# Minibinder changes against an Enterococcus glucose-family IIA protein

The target is the IIA component of the glucose subfamily of the PTS system, from Enterococcus; the sequence may be one domain of a larger protein. Bacteria use this system to take up sugars while phosphorylating them.

Target sequence: MFNKLFKKKVPVYQPVSGKVVSLQEVADEVFSSEMMGIGFAVQPDSSEIVSPINGTIDSVFPTKHALTIKGDKGLEILIHIGTDTVELNGEGFDIAVKAGDKVTAQQKLGTVDFDSIKAAGKGTDVMVIFPSLDKAEKEKFDLSNQSDVVVEL

The binder is a 92-residue minibinder built mostly from helices.

Starting design: GLNIDIPKYNLDKEEVKKRLKELGLNFTGENPMQEFIEAKKTIKKLSIDDLKIAIGLLEVLMATEIIPKADVRYLIGKAIIEAKKKIIKANQ

Every structure and outcome described here is computed, and none has been measured in the laboratory. Each trial is compared with the current lead, the best design up to that point.

In the starting model, helix 4 of the binder supplies most of the interface. Its Y74 hydrogen-bonds to target D28 and packs against target V30, F31 and M36. One turn along, K78 packs on target V30 and forms a salt bridge with target D84. I81 rests on target E29 and M35, I80 also meets target M35, and K85 pairs with target E29. Near the start of the helix, D71 lies against target F61 and R73 against target M36. Two methionines add contacts from elsewhere: M62 on helix 3 with target M35, and M33 on helix 2 with target V86.

## Trial 1: L2Y/K78T

L2 sits in a loop with no steady target contact. K78, on helix 4, packs on target V30 and pairs with target D84.

The double change underperforms the current lead in silico, so the starting design stays. Y2 finds no steady contact either, while T78 only grazes target V30. A likely reason is that threonine is shorter and uncharged, so it cannot replace lysine's salt bridge.

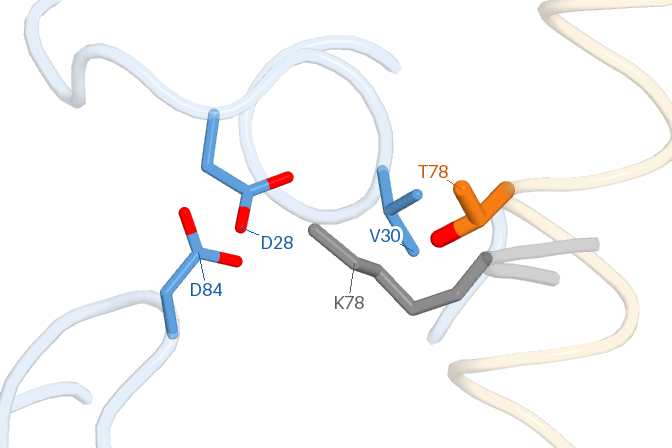
Close-up of K78T with target D28, V30 and D84; the old side chain is gray, the new one orange and the target's residues blue. Dashes in these pictures mark polar contacts in a single prediction; a bond that most other predictions lack is treated as absent in the text.

## Trial 2: P68K/I81V

P68 is a loop residue with no steady target contact. I81, on helix 4, packs on target E29 and M35.

This pair is predicted to improve binding, and both changes are carried forward. K68 now packs on target D58, where its positive charge probably suits the acidic side chain. V81 keeps target E29 but gives up target M35. The trial does not show how much each change contributes.

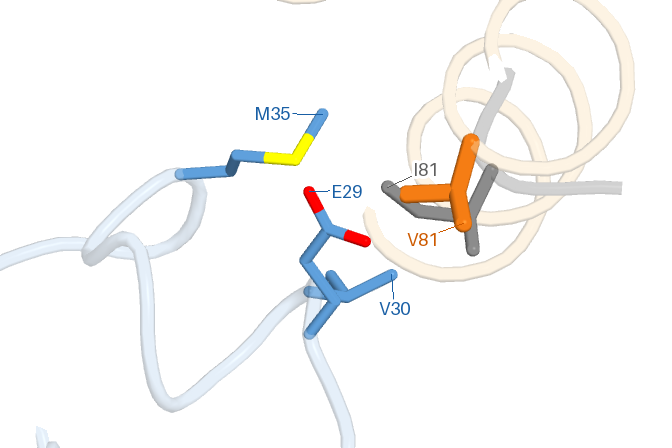
Close-up of I81V with target E29, V30 and M35.

## Trial 3: Y74F/V81Q

In the current lead, Y74 hydrogen-bonds to target D28 and packs on target D28, V30, F31 and M36. V81 packs on target E29.

A large predicted loss follows, and the lead is unchanged. The model no longer places the binder with confidence, so there are no new contacts to interpret. Phenylalanine lacks tyrosine's hydroxyl and glutamine is more polar than valine; either could contribute.

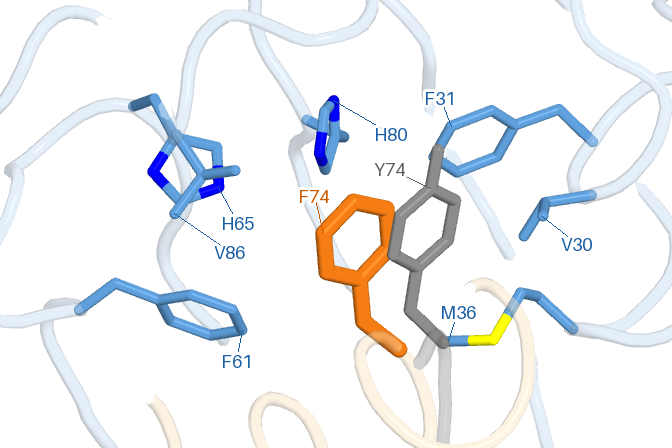
Close-up of Y74F with target V30, F31, M36, F61, H65, H80 and V86.

## Trial 4: M62N/V81R

M62, on helix 3, packs on target M35, and V81 packs on target E29.

The pair is expected to hurt binding badly, and neither change is kept. Again the binding pose is too uncertain to read. Asparagine gives up methionine's greasy surface, which may matter beside target M35, but the effect of arginine at 81 cannot be separated from it.

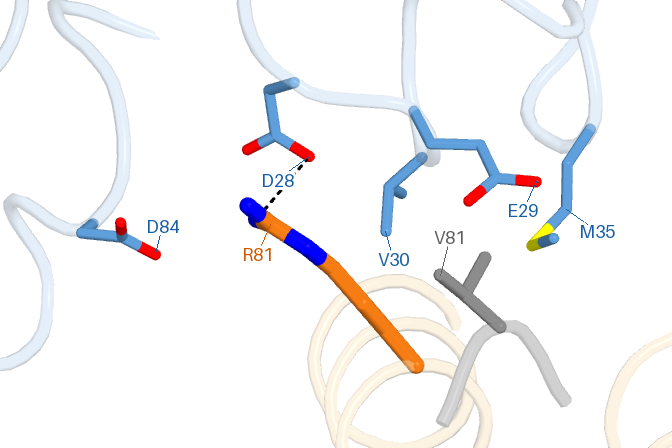
Close-up of V81R with target D28, E29, V30, M35 and D84.

## Trial 5: Y74F/A70V

A70 is a small helix 4 residue packed on target F61 and L78. Y74 has the hydrogen bond and packing described above.

In silico, the combination falls far short of the current lead, which stands. This time the pose is readable. F74 still packs on target V30, F31 and M36, and adds H80, but the hydrogen bond to target D28 is gone. V70 touches target T68, L78 and P131 but no longer F61. The contacts of K68 with target D58 and of I80 with target M35 also disappear. Valine's extra bulk may disturb a close fit, though Y74F could be equally to blame.

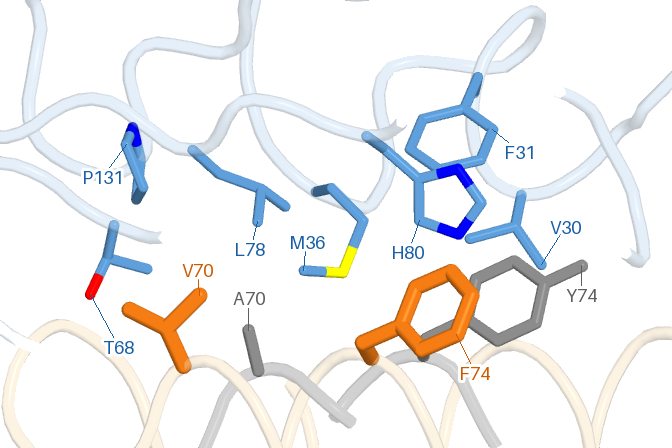
Close-up of Y74F and A70V with target V30, F31, M36, T68, L78, H80 and P131.

## Trial 6: K68R/D71A

K68 packs on target D58, and D71 packs on target F61.

The outcome is a predicted loss, and the lead keeps both original residues. R68 has only slight contact with target D58 and S59, whereas A71 still packs on target F61 and M62 gains target M36. Arginine keeps the positive charge, so the weaker contact may reflect its different size and shape. The contacts do not settle which change costs more.

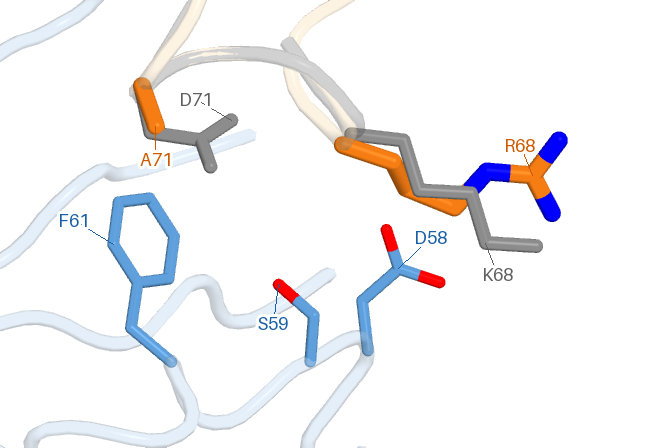
Close-up of K68R and D71A with target D58, S59 and F61.

## Trial 7: R73T/Y74G

In the current lead, R73 packs on target M36 and its side chain hydrogen-bonds to the backbone of target M35. Beside it, Y74 makes its usual contacts.

Binding is predicted to be severely impaired, and the lead does not move. No trustworthy pose remains. Glycine has no side chain with which to replace the tyrosine's ring or hydroxyl, a plausible cause, although R73T changes the same stretch.

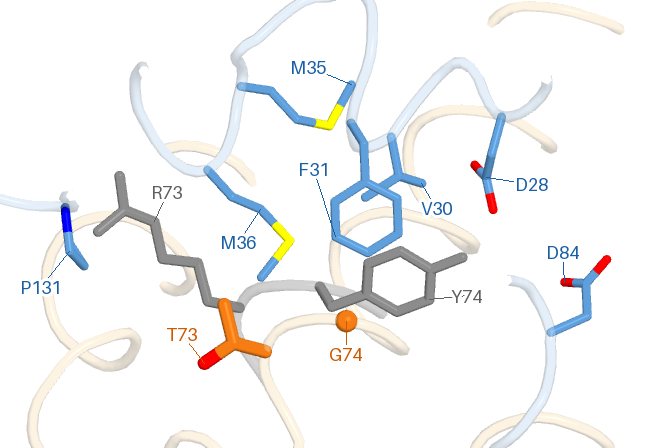
Close-up of Y74G and R73T with target D28, V30, F31, M35, M36, D84 and P131.

## Trial 8: A70S/K78E

A70 packs on target F61 and L78. K78 packs on target V30 and pairs with target D84.

The pair underperforms by a wide margin in silico and is dropped. The model offers no dependable placement. Glutamate reverses the charge at 78, and would probably be repelled by target D84; the part played by serine at 70 stays unknown.

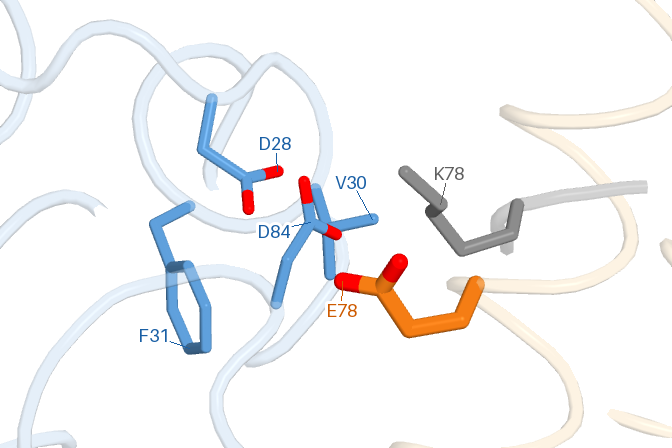
Close-up of K78E with target D28, V30, F31 and D84.

## Trial 9: D12S/R73K

D12 is a loop residue away from any steady target contact. R73 packs on target M36 and hydrogen-bonds to the backbone of target M35.

The new design outperforms the current lead in silico and replaces it, so S12 and K73 are carried forward. S12 still makes no steady contact. K73 keeps the packing on target M36 but not the hydrogen bond. Lysine preserves the positive charge, yet the listed contacts do not explain the gain.

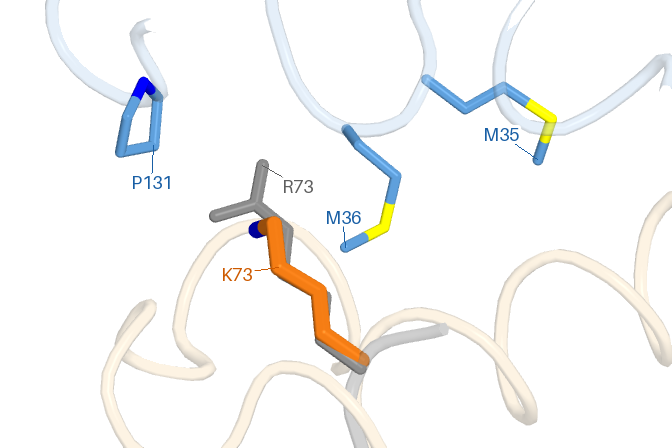
Close-up of R73K with target M35, M36 and P131.

## Trial 10: I67Y/V81K

I67, in the loop before helix 4, packs on target T68, E76, L78 and P131. V81 packs on target E29.

This is a large predicted loss, leaving the lead in place. Y67 has no steady target contact, K68 loses its salt bridge with target D58, and Y74 loses its packing on target D28. K81 does pack on target E29 and V30, and M33 regains target V86. Tyrosine is probably too large for the space isoleucine filled.

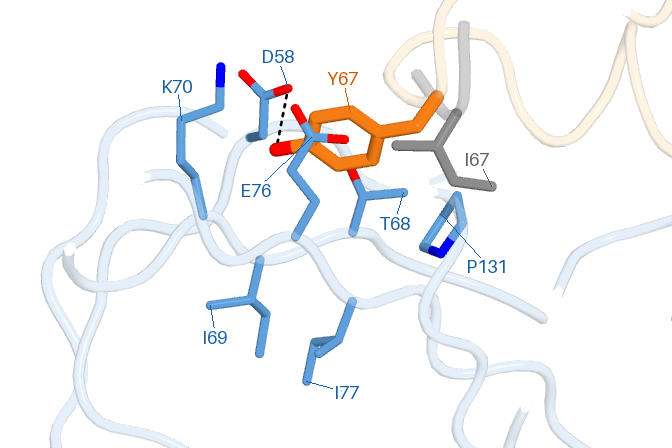
Close-up of I67Y with target D58, T68, I69, K70, E76, I77 and P131.

## Trial 11: T64S/V72A

Neither T64 on helix 3 nor V72 on helix 4 has a steady target contact.

The predictions put this design level with the current lead, which is retained. The new residues touch nothing steadily either, but the pose shifts: binder F36 and I37 reach target V86, and I37 also meets target E87. In exchange, M62 loses target M35 and I67 loses target L78 and P131. These gains and losses may roughly offset each other.

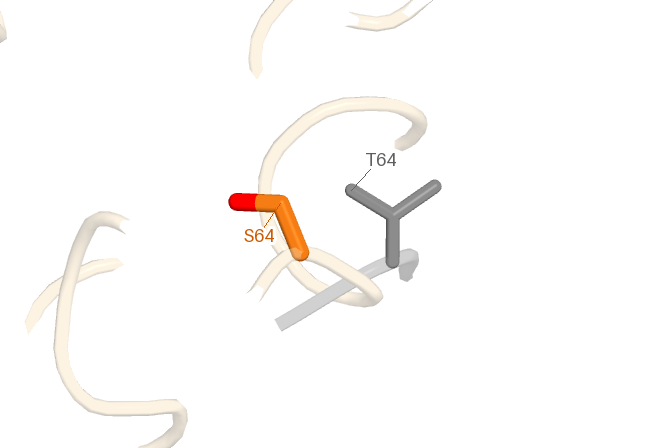
Close-up of T64S, with the old binder laid onto the new pose and no target residue near enough to be drawn.

## Trial 12: Y74F/D71E

D71 packs on target F61, while Y74 combines its hydrogen bond to target D28 with packing on target D28, V30, F31 and M36.

The change is expected to hurt, and the lead holds. E71 still packs on target F61, and F74 preserves all of tyrosine's packing. K78 even gains a salt bridge with target D28. What is missing is the hydrogen bond from position 74, so the lost hydroxyl is a reasonable suspect.

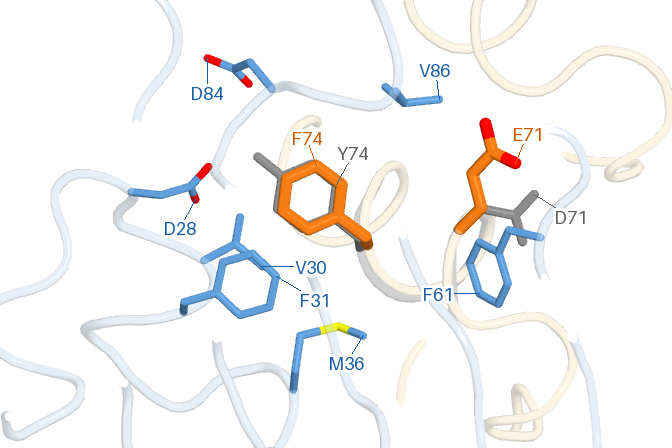
Close-up of Y74F and D71E with target D28, V30, F31, M36, F61, D84 and V86.

## Trial 13: M62E/A70R

M62 packs on target M35 and M36, and A70 on target F61 and L78.

Predicted binding drops sharply, and neither change is adopted. E62 keeps only target M35. R70 packs on target M36, L78 and P131 and forms a salt bridge with target E76, but I67 loses target L78 and K68 loses target D58 altogether. Arginine's bulk probably displaces neighbouring contacts that its new salt bridge does not repay.

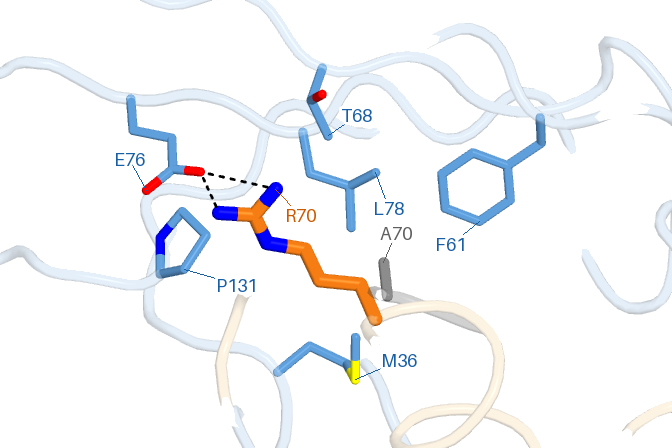
Close-up of A70R with target M36, F61, T68, E76, L78 and P131.

## Trial 14: N3K/M62R

N3 is a loop residue without steady target contact. M62 packs on target M35 and M36.

There is no clear predicted difference from the current lead, which remains. K3 and R62 both lack steady contact, and the pose shifts. M33 now meets target P62, and F36 and I37 meet target V86, while I67 loses target L78 and P131 and K68 loses its packing on target D58. The new hydrophobic contacts may compensate for the lost ones.

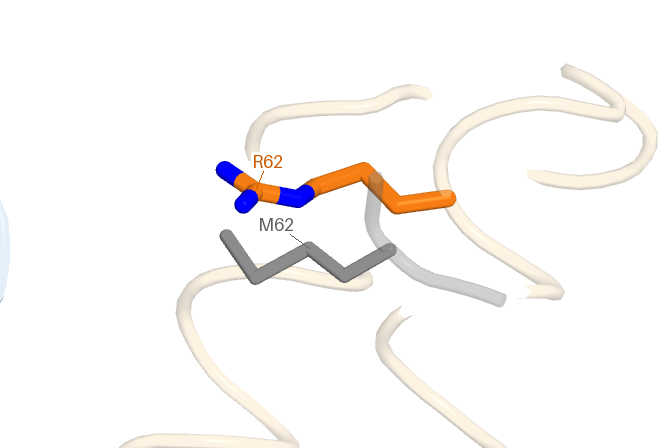
Close-up of M62R, with the old binder laid onto the new pose and no target residue near enough to be drawn.

## Trial 15: Y74N/V81R

Y74 holds its hydrogen bond and packing at the centre of helix 4's contacts, and V81 packs on target E29.

The pair is predicted to impair binding severely, and the lead stays. No confident pose is left to inspect. Asparagine is polar but has no aromatic ring, so it probably cannot replace tyrosine's packing; V81R may add to the damage.

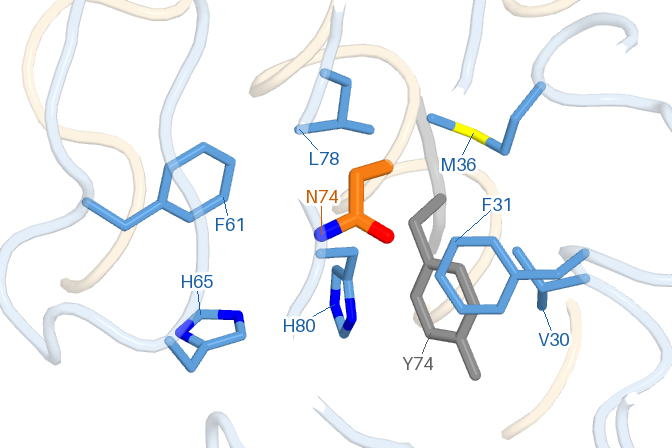
Close-up of Y74N with target V30, F31, M36, F61, H65, L78 and H80.

## The final design

The best design overall is the one from trial 9, carrying P68K, I81V, D12S and R73K. It outperforms the starting design in silico, and its interface is modelled with confidence.

Final design: GLNIDIPKYNLSKEEVKKRLKELGLNFTGENPMQEFIEAKKTIKKLSIDDLKIAIGLLEVLMATEIIKKADVKYLIGKAIVEAKKKIIKANQ

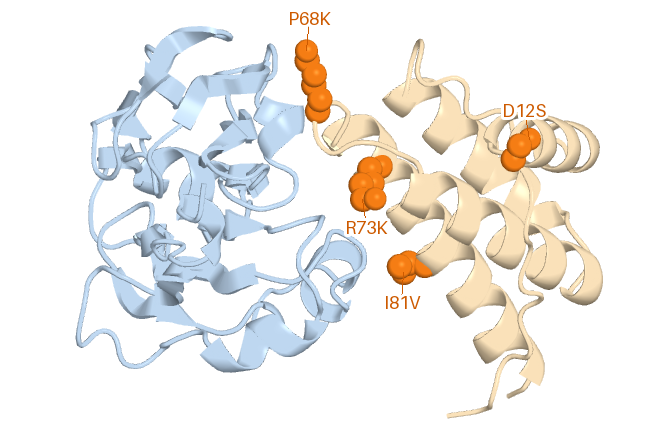
The whole final complex, with the target pale blue, the binder pale orange and the side chains that differ from the start shown as orange spheres.

## What this target wants from a binder

The predictions favor a helix that sets one tyrosine among target D28, V30, F31 and M36. Y74 offers both an aromatic ring and a hydroxyl, and no replacement tried there improves the design. Phenylalanine can keep the packing but not the hydrogen bond, though it was never tested alone.

Around that tyrosine, small and hydrophobic residues look safest. Position 70 seems to want alanine: valine, serine and arginine all appear in pairs with large predicted losses. At 81, valine belongs to an improved pair, while glutamine, arginine and lysine appear only in much poorer ones. I67 suits the patch formed by target T68, E76, L78 and P131, and tyrosine there loses it.

Positive charge is favored at particular places. K68 faces target D58, and K78 lies near target D84; threonine and glutamate at 78 both accompany losses. At 73, lysine is part of a gain and still packs on target M36. D71 is best left alone, since neither alanine nor glutamate comes with an improvement, even though both still touch target F61.

Position 62 is less clear. Methionine packs on target M35 and M36, and asparagine and glutamate come with large losses, yet arginine comes with no clear change once the pose shifts. Because every trial joins two changes, these are leads to test singly, not settled rules.